# Reading a Binding Site Around K29: A Walk Through One Minibinder Design

## The site and the starting binder

K29 is the only positively charged residue at this site. Acidic E22 and D23 lie on the same helix, and E13 is in a nearby loop beside the greasy V14 and V15. A binder here has to satisfy charge of both signs and cover hydrophobic surface too.

The target is the CBS domain-containing protein YhcV from Nitrospira. Every structure and outcome below was computed; none has been checked by experiment.

Target sequence: MPHVKDVMTPQAEVVSPDATAEDAAVTMKALDIGVLPVCDEEGLVGILTDRDLVVRVLAERRDPKAVRVGEAMTPNIVYCFEDDDISRAAQLLADHQIRRLPVLSRERSLVGIVSLGDLAVHDESGRMTGEVLEDISQPSRPRRAA

The binder is a 93-residue minibinder. Its helices 1 and 3 face the target.

Starting binder sequence: DEFRRLREATDRLREELRQIYQALYVRPGPDPELRDQIRRARRELRAFEKLFERLLRAEELSPEERADLAEGRRQLEAFRRAIAILERKRAAR

Predicted complex (target, then binder):
Amino acid sequence: MPHVKDVMTPQAEVVSPDATAEDAAVTMKALDIGVLPVCDEEGLVGILTDRDLVVRVLAERRDPKAVRVGEAMTPNIVYCFEDDDISRAAQLLADHQIRRLPVLSRERSLVGIVSLGDLAVHDESGRMTGEVLEDISQPSRPRRAA
Amino acid sequence: DEFRRLREATDRLREELRQIYQALYVRPGPDPELRDQIRRARRELRAFEKLFERLLRAEELSPEERADLAEGRRQLEAFRRAIAILERKRAAR
């Protein structure tokens, strides 16, 4: 069974909840990334995406210099460890209905982000990742297909 | 060609910025090393600026090449601002 570190996108970049939305957007652009885990001094507190900046700041006509990351982020303390099996990561994505999962070292440093797409590359049958995608993509429709 | 060199310069500067970010937020390094890393990033930025200015003076650019330059201008500004963010974080430590 591959470990999460074998399939994840390596990433060490995080942002403080006290940073401005503008600084987060600049960081995303400069580093060509669309996701920033949000960490305070105690650890992971959420995830900020470029979509969050569009729908929660720009669309609401808020000032990006005044909006804090903590206001725009999705609160999220769900993560996995780099040495977890990929099946564990898939289970966490399904259980929490999320598409991306922060990956920590055992020392609790951010080391990457794992996505459903990353898992699919190493899922020989496509079965594990297909089941996760159905769970998180259609929560309002009855789950009777099989 | 000169546009490939611009893309390569972008990649080098991103990698330098990632290393500074790691040294500031993930595994804090000594301040003299951080200052050296930021100085190196500024040198890479200056090299990027010079290459970009040469491409702006090129006489015959395709529409695709003009679009690449427009994106390059936006990328240059993002790098300037990102380095400023990192310097402020370093100084606040």

At the start, binder R14, L17, R18 and Y21 on helix 1 covered the stretch from E13 to L31. On helix 3, E71 paired with K29, R81 with E22 and R88 with D23, while Q75, A78, F79 and I85 filled in between. Each step below made its substitutions on the best design so far, called the reference. A step that improved on it became the new reference.

## Helix 1 along Q11 to V14

Step 1 combined R18I and Y21Q, both on helix 1. The pair was computed to be unfavorable, so the reference stood. R18 had packed on target E13 and paired with its charge; Y21 had packed on V14 and T27 and hydrogen-bonded to the backbone of V14. The variant's own contacts could not be placed with confidence. Isoleucine cannot pair with E13, which may have contributed.

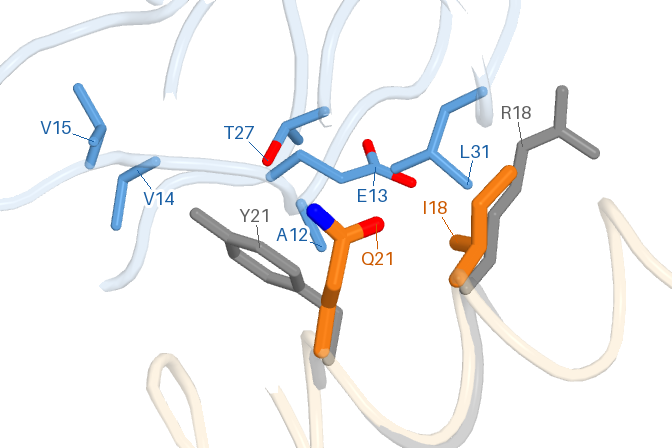
Close-up of Y21Q and R18I near target E13, V14 and T27, with old side chains gray, new ones orange and target residues blue. Each close-up shows one of several predicted models, with close polar atoms joined by dashes; a bond that most other predictions lack is treated as absent in the text.

Step 2 joined Y21Q to P28R, in the loop after helix 1, and R74Q on helix 3. This variant was expected to hurt, and the reference was kept. Y21 had the V14 and T27 contacts just described, P28 had no steady contact, and R74 only grazed K29. The new arrangement was not predicted clearly. Glutamine gives up tyrosine's aromatic ring, a possible cost, but three changes came together.

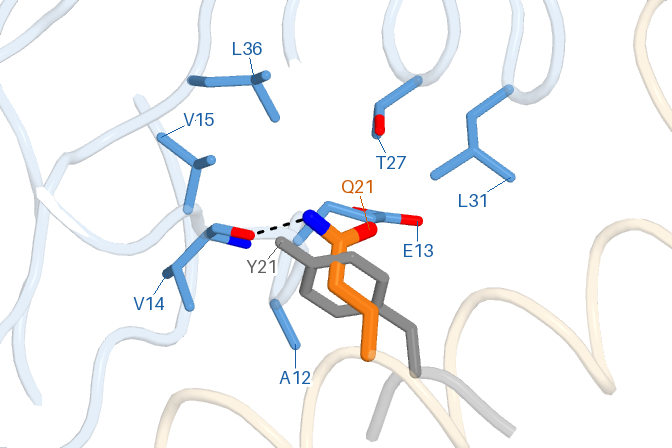
Close-up of Y21Q with target E13, V14 and T27.

Step 3 paired Q22W on helix 1 with A78E on helix 3. By the model, the result was less likely to bind, and neither change was kept. Q22 had made only marginal contact with A12, whereas A78 lay against K29 and A30. Glutamate's charge should suit K29, so its larger size beside A30 may have been the problem. The uncertain pose leaves that open.

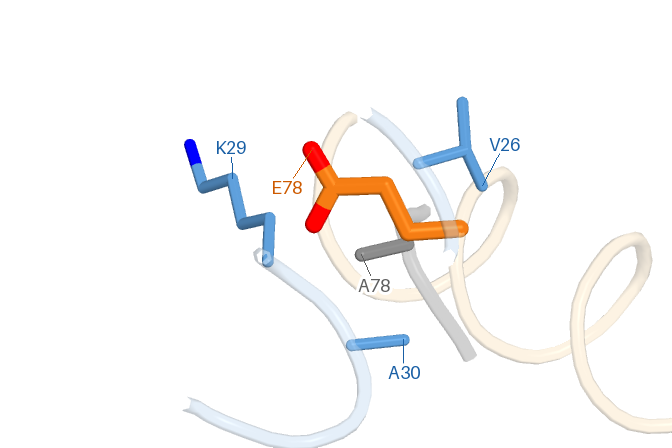
Close-up of A78E with target V26, K29 and A30.

Step 4 brought together Y21Q, Q22F and P28R. This combination was computed to be favorable, and all three substitutions entered the reference. Q21 kept the hydrogen bond to the backbone of V14 and packed on E13, though it lost Y21's contact with T27. F22 now packed on Q11, and R28 came near D40 and E41, whose negative charges plausibly suit arginine. Step 2 had shared two of these changes, so the outcome depended on the company they kept.

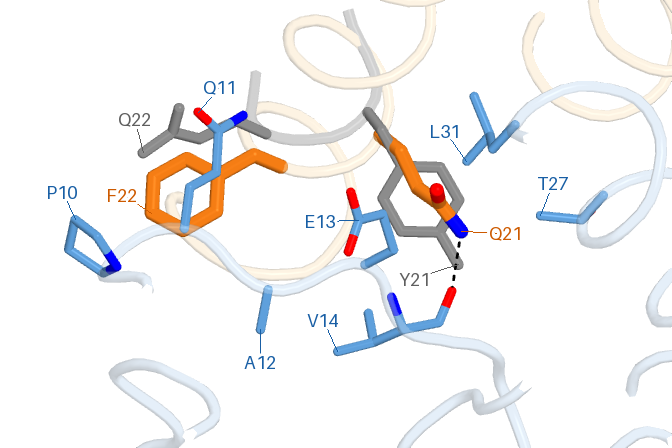
Close-up of Y21Q and Q22F with target Q11, E13 and V14.

## Both helices, from E13 to D23

Step 5 tested R18Y on helix 1 with A78H and I85W on helix 3. It was expected to hurt badly, and the reference stayed. There, R18 paired with E13 and hydrogen-bonded to the backbone of L31, A78 packed on K29 and A30, and I85 packed on D23 and V26. No reliable contacts emerged for the replacements. The bulkier rings at 78 and 85 may have been hard to fit.

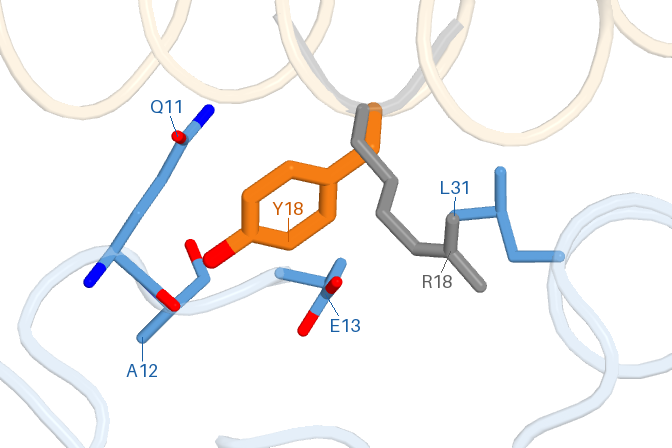
Close-up of R18Y, laid onto the earlier design's pose, with target Q11, E13 and L31.

Step 6 combined R18I with R81Q on helix 3. The model rated it far less likely to bind, so both arginines remained. R18 held E13 and the backbone of L31, while R81 paired with E22 and packed on target V26. Both replacements are uncharged, so losing two charge pairings at once is a reasonable suspect, though the variant's pose was unclear.

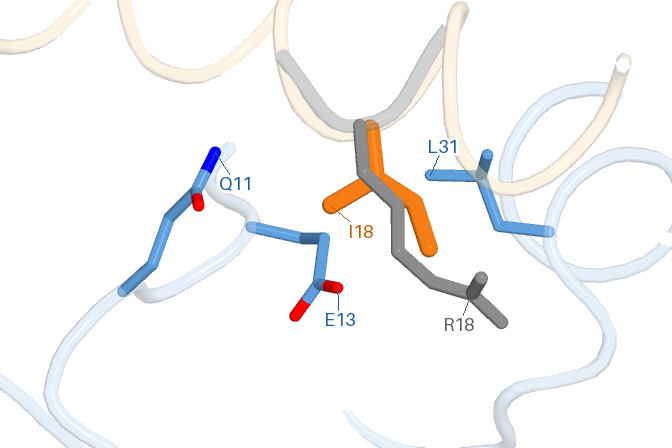
Close-up of R18I, laid onto the earlier design's pose, with target Q11, E13 and L31.

Step 7 tried R18I again, this time with L51V on helix 2. It was computed to be strongly unfavorable, and the reference did not change. R18 had the same contacts as before, and L51 had no steady contact with the target. Losing the charge pairing with E13 may have mattered, but the model gave no dependable picture of the variant, and L51V cannot be ruled out.

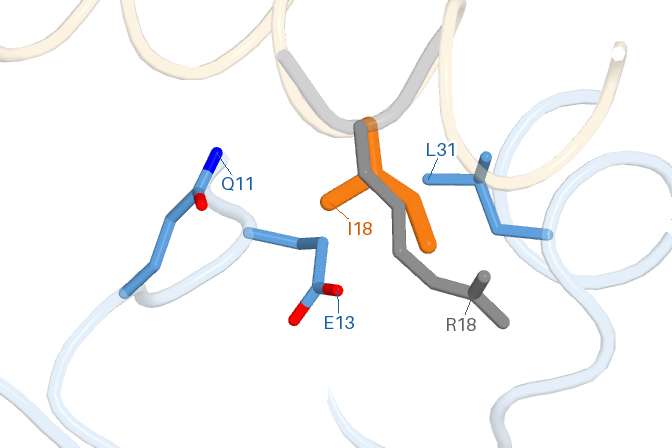
Close-up of R18I from the pairing with L51V, laid onto the earlier design's pose, with target Q11, E13 and L31.

## The loop, the end of helix 3 and K29

Step 8 made G29A in the loop and K89A near the end of helix 3. The pair was expected to help by a large margin, and both alanines joined the reference. Neither position touched the target before or after. Elsewhere, Y25 gained packing on S16, but R14 lost its salt bridge with D32 and R74 now sat close to the like charge of K29. These contacts do not explain so large a gain.

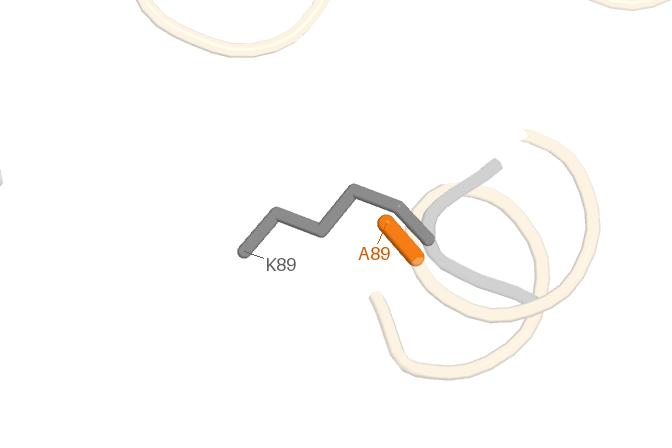
Close-up of K89A, where no target residue is close enough to be drawn.

Step 9 changed F22S on helix 1 and A78K and F79T on helix 3. By the model, this variant was much less likely to bind, and it was set aside. F22 had packed on Q11, A78 on K29 and A30, and F79 on A30. The new contacts were not resolved. Lysine at 78 would put a second positive charge near K29, a likely handicap, although the other two changes also gave up hydrophobic surface.

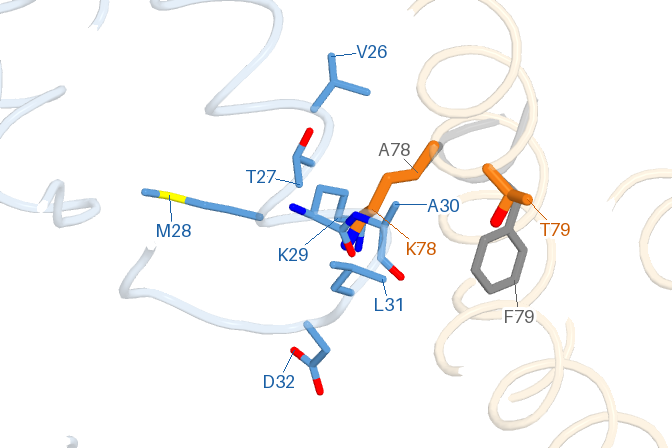
Close-up of A78K and F79T, laid onto the earlier design's pose, with target K29, A30 and L31.

Step 10 combined R18I with R74Q. It was computed to be favorable, and both substitutions were carried forward. I18 lost the salt bridge with E13 but packed on Q11, A12, E13 and L31. Q74 formed a hydrogen bond to K29 where R74 had brought a like charge, and relief of that repulsion may have helped. Binder V26 also gained packing on L110. R18I had done poorly in three earlier pairings, so its value appears to depend on context.

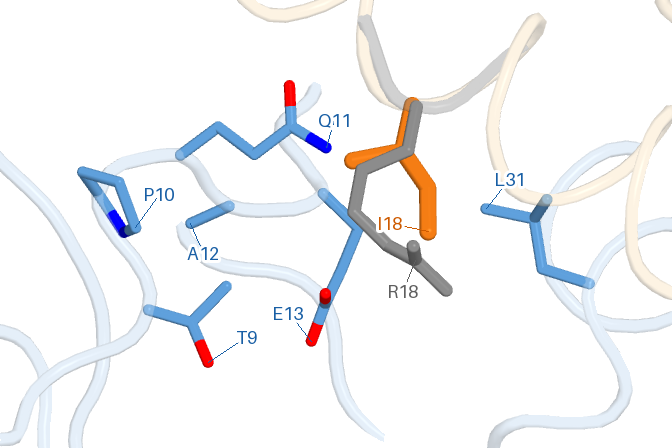
Close-up of R18I with target Q11, A12, E13 and L31.

## Helix 1 between V14 and L31

Step 11 placed Q19N and V26Y on helix 1. The outcome was expected to be far worse, and the reference was retained. Q19 made only slight contact with Q11, while binder V26 packed on V14 and L110. Tyrosine is larger and more polar than valine and may not have suited that greasy spot, but the predicted pose was too uncertain to show it.

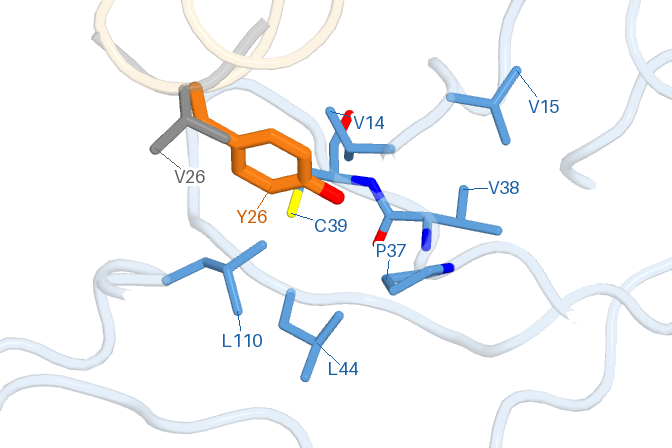
Close-up of V26Y, laid onto the earlier design's pose, with target V14, V15 and L110.

Step 12 combined L17S on helix 1 with Q74K on helix 3. It was computed to be highly unfavorable and went no further. L17 had packed on L31, and Q74 had hydrogen-bonded to K29. Lysine would bring back a like charge beside K29, while serine offers L31 little hydrophobic surface. Either could have been costly, and no firm contacts were available to decide.

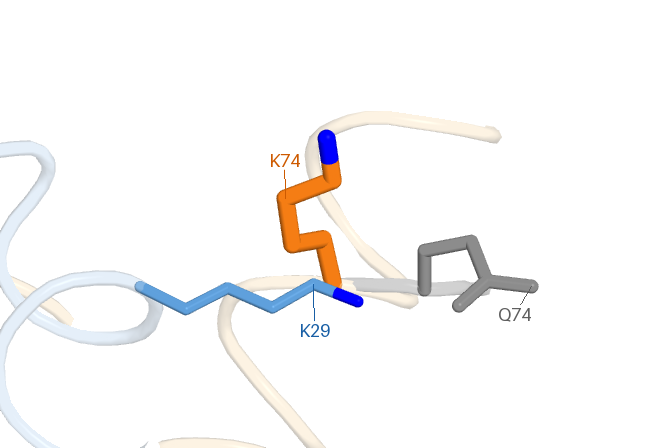
Close-up of Q74K, laid onto the earlier design's pose, with target K29.

Step 13 paired Y25K on helix 1 with A82L on helix 3. The model judged it much less likely to bind, so the reference held. K25 kept only the packing on V14, losing Y25's contact with V15 and S16. L82 gained packing on T27, A30 and L31, but L17 lost L31 and Q21 lost its packing on V14. Losing the aromatic surface of Y25 may have outweighed what leucine added.

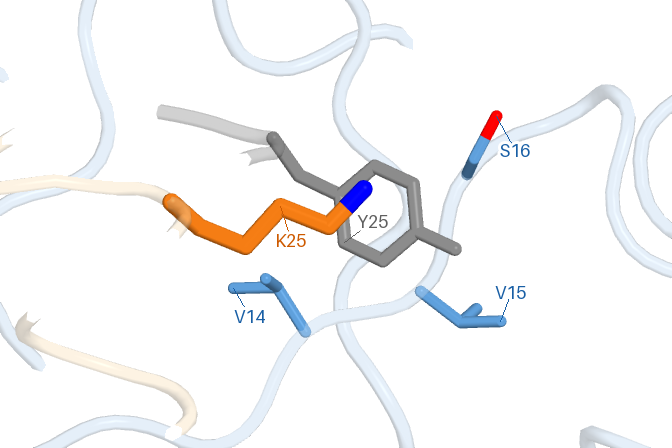
Close-up of Y25K with target V14, V15 and S16.

Step 14 tested I18M on helix 1 with F79R on helix 3. It was expected to hurt greatly, and neither change was adopted. M18 kept E13 and L31 but lost Q11 and A12. R79 still packed on A30 and added a hydrogen bond to its backbone, while R14 lost its own bond there and F22 lost L110. A single new hydrogen bond probably did not make up for the contacts lost.

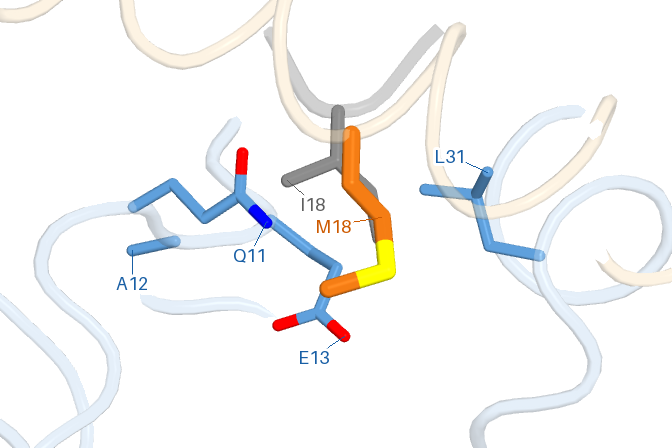
Close-up of I18M with target Q11, A12, E13 and L31.

## The charged edges and the hydrophobic middle

Step 15 joined I18A to F79L and R88Q, the last two on helix 3. It was computed to be very unfavorable, leaving the reference as it was. A18 packed only on E13, L79 scarcely met A30, and Q88 lost R88's salt bridge with D23. F22 also lost V111, and binder V26 lost L110. Smaller or uncharged side chains probably left too little contact, with no way to rank the three.

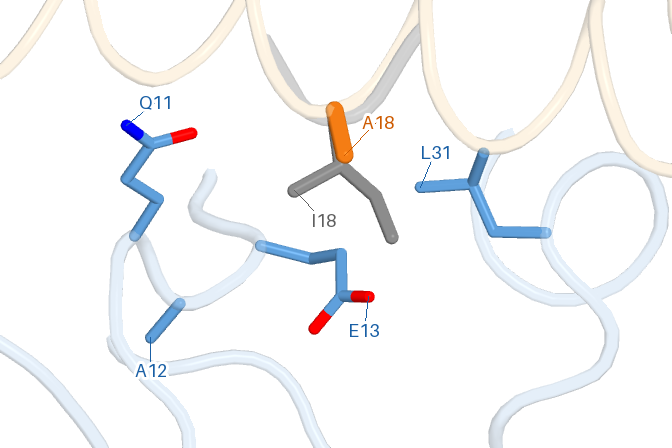
Close-up of I18A with target Q11, A12, E13 and L31.

Step 16 changed R14K on helix 1, R28E in the loop and R88S on helix 3. By the model, binding was far less likely, and all three arginines were kept. R14 had hydrogen-bonded to the backbone of A30 and packed on L31, R28 had bonded to the backbone of D40 and packed on E41, and R88 had paired with D23. The variant's contacts were unclear, but glutamate at 28 would probably be repelled by nearby E41.

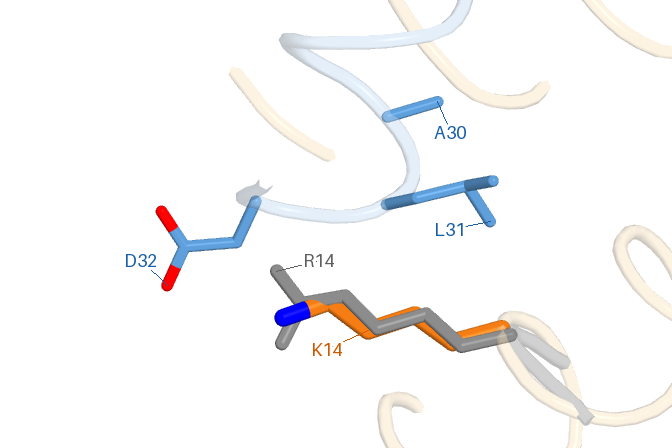
Close-up of R14K, laid onto the earlier design's pose, with target A30, L31 and D32.

Step 17 put Q21F and Y25K on helix 1 together with R28F in the loop. The set was expected to be strongly harmful, and the reference was unchanged. Q21 had hydrogen-bonded to the backbone of V14, Y25 had covered V14, V15 and S16, and R28 had held D40 and E41. Phenylalanine's side chain cannot form the hydrogen bonds that Q21 and R28 made, a plausible loss, though no trustworthy pose was available.

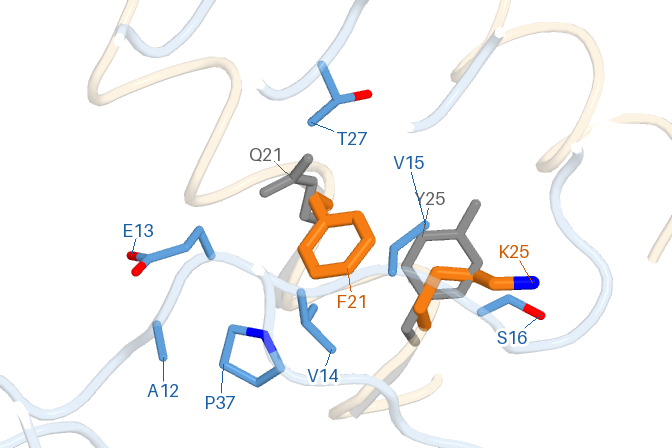
Close-up of Q21F and Y25K, laid onto the earlier design's pose, with target V14, V15 and S16.

Step 18 combined Q19G on helix 1 with I85K on helix 3. It was computed to be far less favorable than the reference, which stood. Q19 had only brushed Q11, while I85 had packed on D23 and target V26. Glycine tends to loosen a helix, and that may have cost more than the small contact at 19. I85K could also have contributed, and the new contacts were not settled.

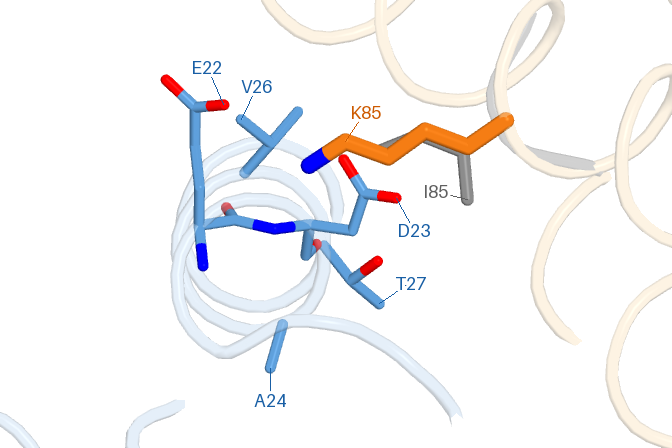
Close-up of I85K, laid onto the earlier design's pose, with target E22, D23 and V26.

## What this site asks of a binder

The best design overall was the reference set at step 10. It carries R18I, Y21Q, Q22F, P28R, G29A, R74Q and K89A, and by the model it is far more likely to bind than the starting binder.

Final binder sequence: DEFRRLREATDRLREELIQIQFALYVRRAPDPELRDQIRRARRELRAFEKLFERLLRAEELSPEERADLAEGRQQLEAFRRAIAILERARAAR

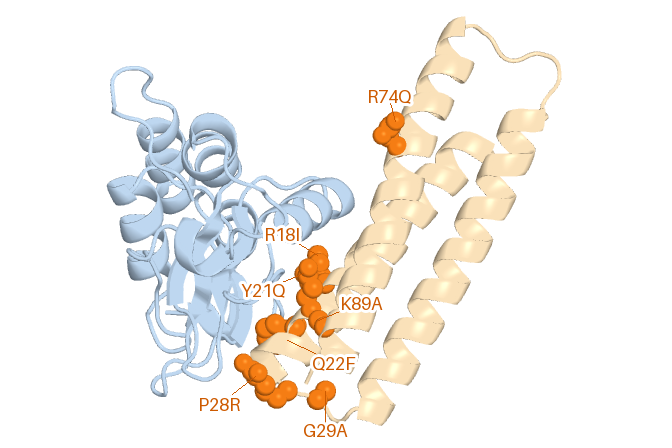
The whole final complex, with the target pale blue, the binder pale orange and the side chains that differ from the start shown as orange spheres.

Every step changed at least two residues, so these lessons are what the predictions favor, not isolated effects.

Along helix 1, they favor hydrophobic side chains at L17, I18, F22 and V26, facing L31, the Q11 to E13 loop, and L110 with V111. At 18, isoleucine did well only in the later background, and methionine and alanine both made fewer contacts. Q21 suits the backbone of V14, and aromatic Y25 covers V14 to S16; lysine at 25 appeared only in losing sets.

On helix 3, a small residue at 78 seems safest, since glutamate, histidine and lysine there all belonged to losing sets. F79 and I85 supply hydrophobic contact, and no replacement tried at either was in a winning set. Near K29, a neutral polar residue such as Q74 looks better than another positive charge.

At the edges, arginine is favored at 81 and 88, opposite E22 and D23, and at 28, near D40 and E41. R14 adds a hydrogen bond to the backbone of A30. The predictions advise against adding positive charge beside K29, negative charge near E41, or trading hydrophobic surface for small polar groups. The large gain from G29A and K89A, which touch nothing on the target, is a reminder that contacts alone do not tell the whole story.